# Design review: a minibinder against a Tatumella citrea cupin

The target is the cupin type-2 domain-containing protein from Tatumella citrea.

Target sequence: MAFADDHSTPALKIITHWYLTPDDWVPNNSQHPVIKFAMAEGISADSGAMTAMLKQAGWVTQWQAPLYSYQHFHSTSHVLLTVLKGRGRMQLGGDRGEIVSLQTGDIYFLPAGTGQRLMNSSGNFEVLAAYPEGQCWDICRSTLSQTALKRLSQIPLPSGSSTVFVQLPV

Starting binder: QLDPEEYERLRRRYFARVARARTESAALAAANRLAREIYSEGRVPADSPEMRRRERAILAIYDILSERYLQQ

This is the structural model for those sequences.
């Protein structure tokens, strides 16, 4: 039996985190922060290795492609984005939101509701996107109903997320 | 924006896949599969006009889905 439960040292190191408030039709998420990570020393940015590690933490990789250049959010799932190649700039949280730099090896946790829009990138820019097991992503570009907002507030994190994330103080 | 003929072709292609969907989750899975197919149609630079055309097609898929499932 491998030391699978010896994940006290996280594979990803938290660089920073922050909460986003609603911006027009983009709800963002008041319960969970956006979190930026970097890979721990000795961890490869290889998509196969990343996929295997994330699966152990309850995250399933679903696509590998550039980010979308239109403002949108997922209402049905959280997302974890890993920059595999290149560089880019991404607007978070809506059309008035902060623009962050993306470099190879950057990892972002975007909770359900978080606005995202790629502003520009290098030609080789590519991201690996993972979603919690059992969560199926959508793309929203308009105001959610009250029912959809309630469902969004109830979307859980995978039980294994703590093995990937350093727990934040509440 | 997609031209009207391309939009109608995508609409028919999408509905052919979701005709048996019993839940919103199944319809989302079908939409996600179609989006992945569009992205995997040959490599193009991320900052290219062809990538932007693919993005518009993908966006149209989710607009169709939103009309059916997220207006409630």
């Amino acid at each position: 039996m491998a030391f699978a439960d010896d994940h006290s040292t996280p594979a990803l190191k938290i660089i920073t985190h922050w909460y986003l408030t609603p911006d027009d039709w983009v709800p963002n998420n008041s319960q969970h922060p956006v979190i930026k990570f970097a890979m721990a020393e000795g961890i490869s940015a290889d998509s196969g290795a990343m996929t295997a590690m994330l699966k152990q933490a309850g995250w399933v990789t679903q696509w590998q492609a550039p980010l979308y250049s239109y403002q949108h959010f997922h209402s049905t799932s959280h997302v974890l984005l890993t920059v595999l190649k290149g560089r880019g700039r991404m607007q978070l949280g809506g059309d008035r939101g902060e623009i962050v730099s993306l470099q190879t090896g950057d990892i972002y946790f975007l909770p359900a509701g978080t606005g995202q829009r790629l502003m520009n990138s290098s030609g080789n820019f590519e991201v690996l996107a993972a979603y919690p097991e059992g969560q199926c992503w959508d793309i929203c570009r308009s105001t959610l109903s009250q029912t959809a907002l309630k469902r969004l507030s109830q979307i859980p994190l995978p039980s294994g997320s703590s093995t990937v994330f350093v727990q934040l103080p509440v | 924006q997609l031209d009207p003929e391309e939009y109608e072709r995508l609409r028919r292609r999408y509905f052919a896949r979701v005709a048996r969907a019993r839940t919103e989750s199944a319809a989302l899975a079908a939409a996600n599969r179609l989006a992945r197919e569009i992205y995997s149609e040959g490599r193009v630079p991320a900052d290219s006009p062809e990538m932007r055309r693919r993005e518009r097609a993908i966006l149209a898929i989710y607009d169709i889905l939103s009309e059916r499932y997220l207006q409630q």

All structures here are computed models, and all binding outcomes are predictions drawn from them rather than measurements.

## M51->F/Y62->F

Modeling suggests that M51->F/Y62->F loosens binding relative to the starting design. Both positions lie in binder helix 3, where M51 rests on target P66 and Y62 on target W137, D138 and I139. The variant cannot be placed reliably, and the old contacts do not explain why two hydrophobic replacements fare worse.

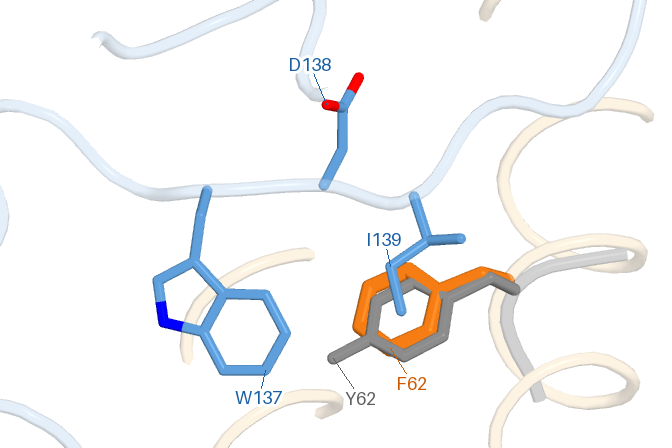
Y62->F beside target W137, D138 and I139, with the old side chain gray, the new one orange and target residues blue. The close-ups each come from a single predicted structure, whose polar contacts are dashed; the description keeps to bonds found in a majority of the models.

## R36->K/Y39->Q

For the R36->K/Y39->Q variant, binding probably deteriorates. In binder helix 2, R36 hydrogen-bonds to target Q62 and lies against W63, while Y39 covers target A65, P66 and Y68. Lysine offers fewer hydrogen-bonding options, and glutamine brings an amide to a largely nonpolar patch. Either could contribute, though no dependable pose emerges.

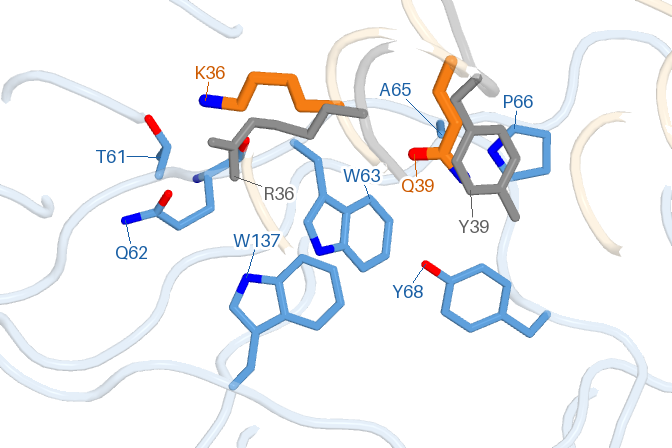
R36->K/Y39->Q near target Q62, W63, A65, P66 and Y68.

## F15->Y/R17->E

Against the working design, still the starting sequence, F15->Y/R17->E loses on predicted affinity. Neither helix 1 residue of the binder touches the target consistently, and the variant's placement is uncertain. The added hydroxyl or reversed charge might disturb the binder's own fold, but the contacts offer no explanation.

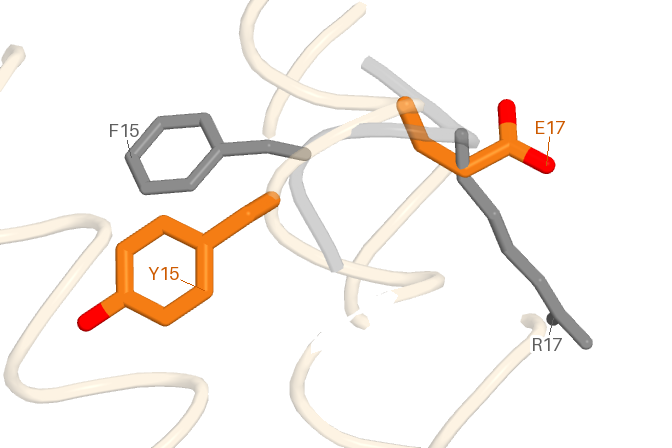
F15->Y/R17->E, with no target residue close enough to draw.

## A29->S/I58->E

Introducing A29->S/I58->E is expected to lower binding. Binder A29, in helix 2, only grazes target C136, while I58, in helix 3, sits against the ring of target Y68. No clear pose results. Burying a carboxylate beside that ring is plausibly costly, although the serine may share the blame.

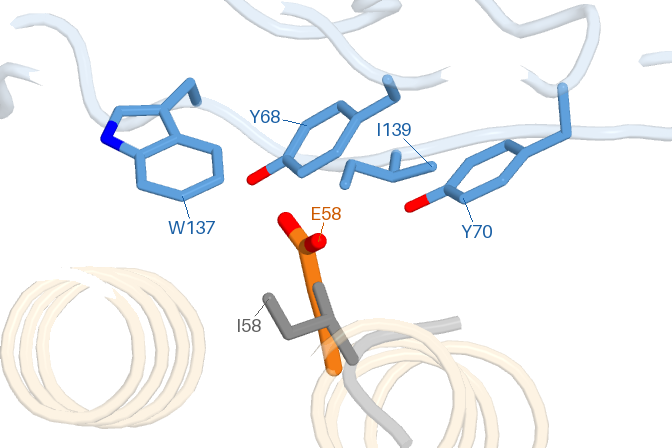
I58->E among target Y68, Y70, W137 and I139.

## Y39->L/Y62->F

The computed verdict on Y39->L/Y62->F is greatly improved binding. Binder L39 gives up the tyrosine's contacts with target P66 and Y68, keeps A65 and adds W63. Binder F62 holds the same target residues as before, W137, D138 and I139, without a hydroxyl.

Along helix 2, new packing appears between binder N32 and target C136, binder A35 and target W137, and binder R36 and target Q62. The smaller leucine may let this helix settle closer. Y62->F also appeared in a weaker variant, which points toward position 39, but neither swap is tested alone. Both enter the working design.

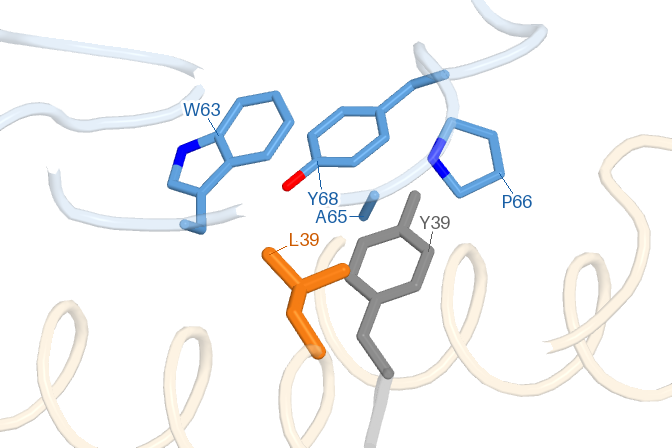
Y39->L beside target W63, A65, P66 and Y68.

## L39->F/Q71->S

Modeling suggests that L39->F/Q71->S loosens binding sharply compared with the new working design, leaving no trustworthy pose. Phenylalanine restores a ring where binder L39 fits against target W63 and A65, perhaps crowding that spot. Serine also shortens binder Q71, a residue at the end of helix 3 that hydrogen-bonds to target S142 and S145 in this working design.

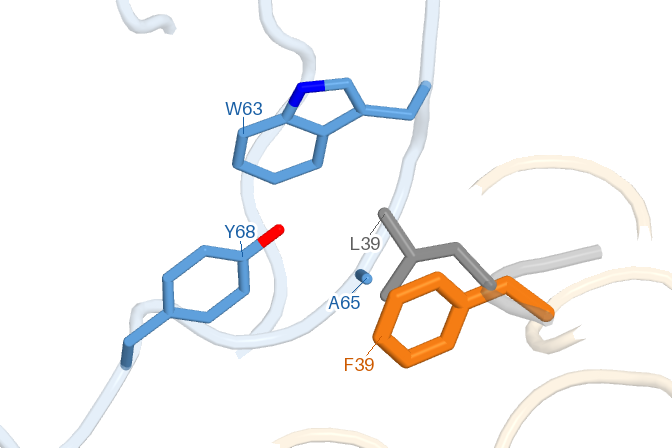
L39->F beside target W63, A65 and Y68.

## L28->V/I58->V

For the L28->V/I58->V variant, binding probably deteriorates badly. Binder L28, in helix 2, nestles against target T76, C136 and D138, and binder I58 meets target Y68. Each valine removes a carbon and is a poorer helix former. With no settled pose, looser packing is only an inference, but staying hydrophobic appears insufficient for this pair.

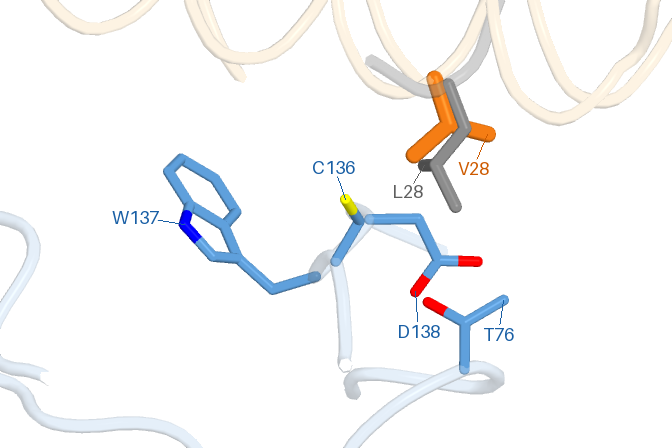
L28->V beside target T76, C136, W137 and D138.

## N32->H/I58->R

Against the working design, N32->H/I58->R loses heavily on predicted affinity. Binder N32, in helix 2, lies against target C136 and W137 and hydrogen-bonds to the W137 backbone. Histidine changes that geometry, while arginine puts a long, charged chain beside target Y68. The variant finds no reliable placement, and either swap could be responsible.

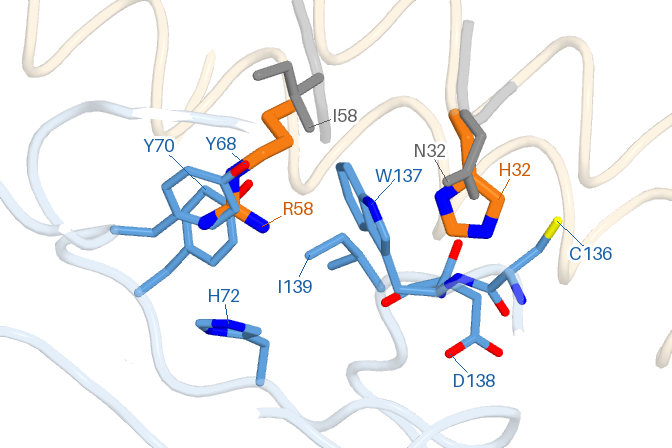
N32->H/I58->R near target Y68, Y70, C136, W137 and I139.

## R52->F/F62->D

Introducing R52->F/F62->D is expected to lower binding severely, and the modeled pose is uncertain. In helix 3, binder R52 by now only brushes target S69, whereas F62 covers target W137, D138 and I139. The aspartate is the likelier culprit, since it removes a ring and sets a negative charge near target D138.

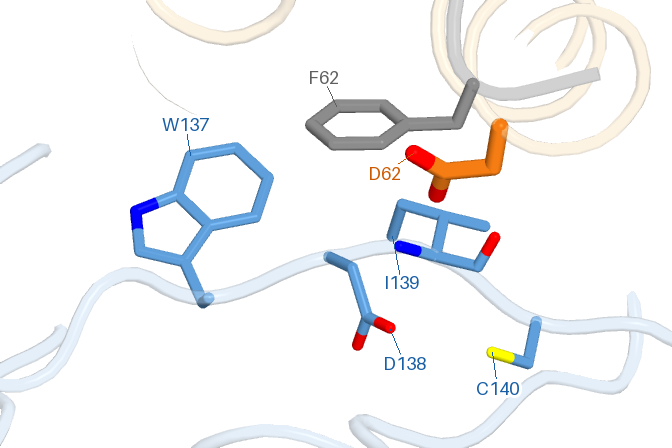
F62->D beside target W137, D138, I139 and C140.

## I58->Q/L59->I

The computed verdict on I58->Q/L59->I is much reduced binding, without a well-defined complex. Glutamine makes the binder's contact with target Y68 polar, and isoleucine moves the branch point of binder L59, which leans on target Y70 and R141. Every replacement of I58 so far accompanies a loss, though always alongside another swap.

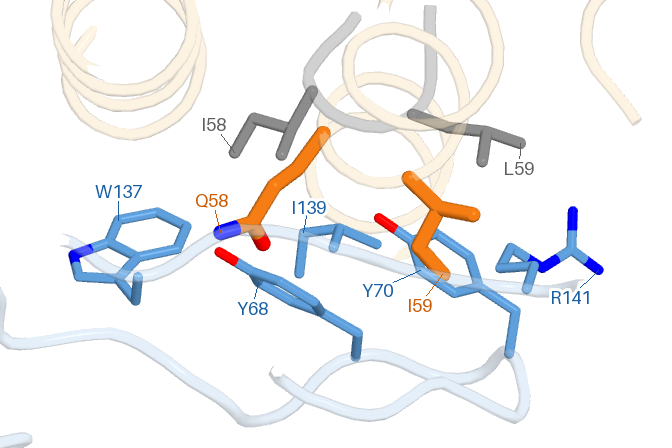
I58->Q/L59->I among target Y68, Y70, W137, I139 and R141.

## V44->G/M51->F

Modeling suggests that V44->G/M51->F tightens binding. Binder V44, in the loop between helices 2 and 3, scarcely reaches target P66, and glycine makes no lasting contact. Binder F51 keeps the methionine's contacts with target P66 and Y68, now offering a flat face to both rings.

Binder P45 gains packing on target G123, binder L28 reaches target W137, and binder R36 hydrogen-bonds to target Q62. Binder R43 also sheds an unfavorable approach to the like-charged target K85, perhaps because glycine frees the loop.

Both swaps are carried forward, with credit shared. M51->F/Y62->F fared worse on the starting sequence, so the value of these phenylalanines seems to depend on their surroundings.

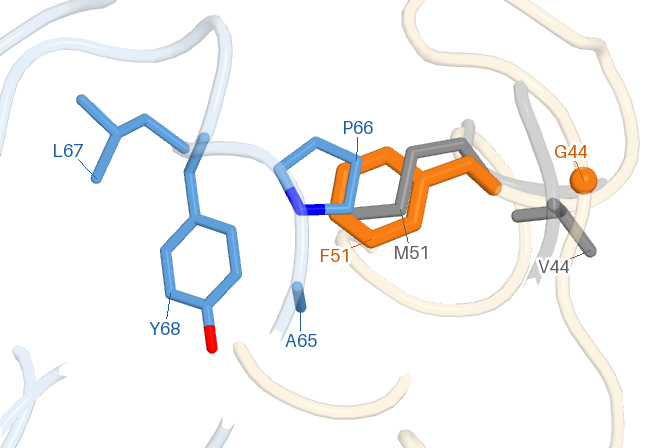
V44->G/M51->F near target A65, P66, L67 and Y68.

## E41->R/S66->V

For the E41->R/S66->V variant, binding probably falls far below that of the updated working design. Neither binder E41, in the loop, nor binder S66, in helix 3, has a persistent target contact, and no firm pose emerges. The contacts leave this loss unexplained.

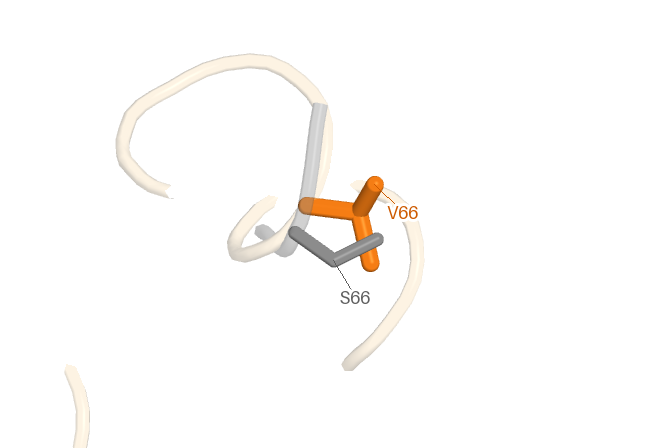
S66->V, with no target residue close enough to draw.

## N32->H/F51->Y

Against the working design, N32->H/F51->Y loses by a wide margin on predicted affinity. Binder H32 still touches target C136 and W137 and hydrogen-bonds to W137, but no longer to its backbone. Binder Y51 keeps target P66 and hydrogen-bonds to the backbone of P66 and L67, while losing Y68.

Binder D63 gains a salt bridge to target R141. However, binder L28 leaves target W137, binder L39 leaves target A65, and binder E55 loses its backbone hydrogen bond with target Y70. The new polar contacts apparently fail to repay the lost fit.

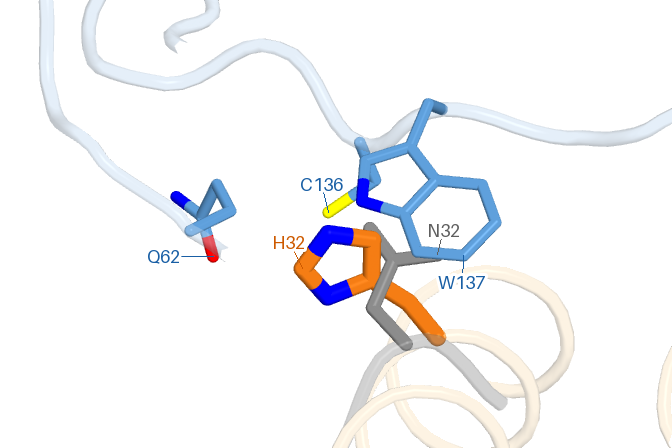
N32->H beside target Q62, C136 and W137.

## E24->D/E55->K

Introducing E24->D/E55->K is expected to lower binding drastically. Binder E24, in helix 2, forms a salt bridge with target R151 that the shorter aspartate may struggle to reach. Binder E55, in helix 3, lies against target Y68 and Y70 and hydrogen-bonds to both the side chain and backbone of S69. Lysine's side chain cannot accept hydrogen bonds, a plausible cause, though no reliable pose is available to check.

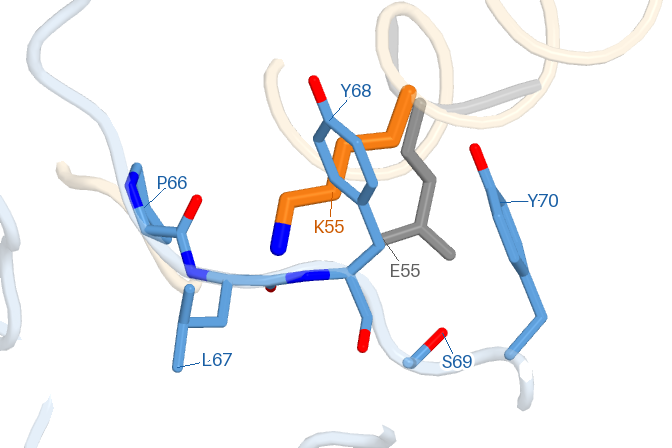
E55->K beside target P66, L67, Y68, S69 and Y70.

## S66->V/Q71->L

The computed verdict on S66->V/Q71->L is much reduced binding, with the placement unresolved. Neither helix 3 residue of the binder holds a stable target contact in the current working design, so the contacts give no reason. S66->V appears in two large losses and may disturb the helix, but it is never isolated.

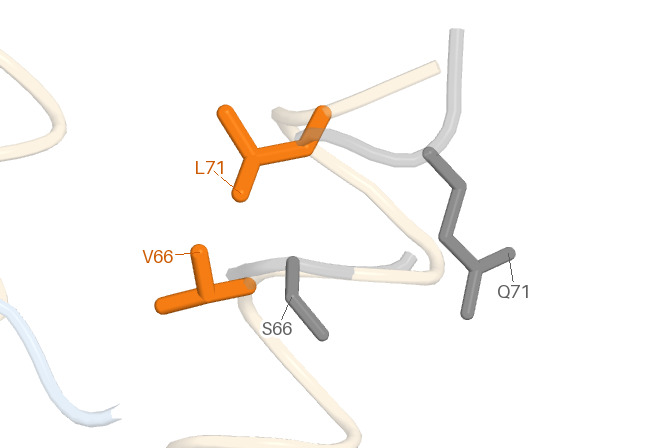
S66->V/Q71->L, with no target residue close enough to draw.

## N32->V/R43->V

Modeling suggests that N32->V/R43->V loosens binding greatly, and it yields no convincing pose. Binder N32 hydrogen-bonds to the backbone of target W137. In the loop, binder R43 hydrogen-bonds to the backbone of target Q64 and pairs with target E126. Valine side chains can make none of these bonds, which likely explains the loss.

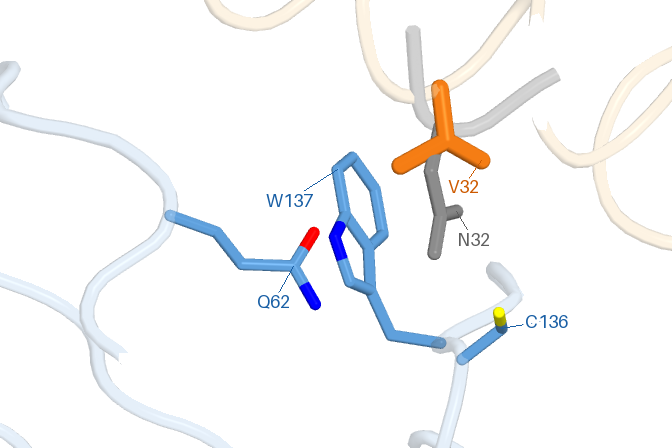
N32->V beside target Q62, C136 and W137.

## What this target wants from a binder

The best design carries Y39->L/V44->G/M51->F/Y62->F. It is predicted to bind far better than the start, with a confidently modeled interface.

Final binder: QLDPEEYERLRRRYFARVARARTESAALAAANRLAREILSEGRGPADSPEFRRRERAILAIFDILSERYLQQ

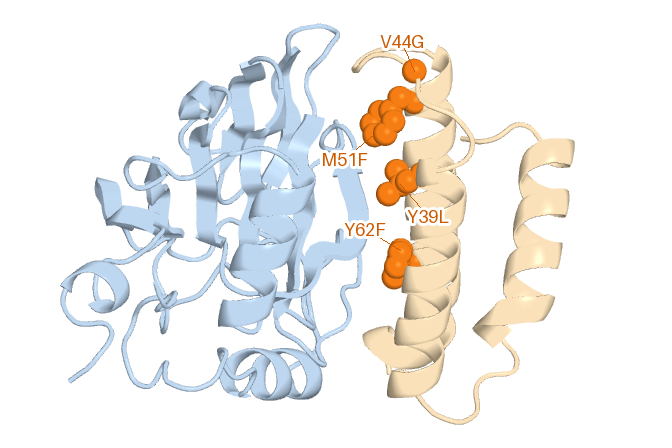
The final complex, with the target pale blue, the binder pale orange and side chains that differ from the start as orange spheres.

The predictions favor closely fitted nonpolar side chains from binder helices 2 and 3. Binder L28, A35, I58 and F62 gather around target W137, while F51 and I58 meet target Y68. Binder L39 suits target W63 and A65, and binder L59 rests on target Y70 and R141.

They also favor keeping the polar anchors, each given here binder residue first: E24 to R151, N32 to the W137 backbone, R36 to Q62, R43 to Q64 and E126, and E55 to S69. In the binder loop, glycine at 44 accompanies P45 and A46 lying against target G123.

The models disfavor variants with charged or polar residues at binder position 58, aspartate at 62, valines at 28 and 58, a ring at 39, tyrosine at 51, or replacements for N32 or E55. Even swaps away from the interface accompany predicted losses. Because every variant changes two residues, these position-level preferences remain inferences.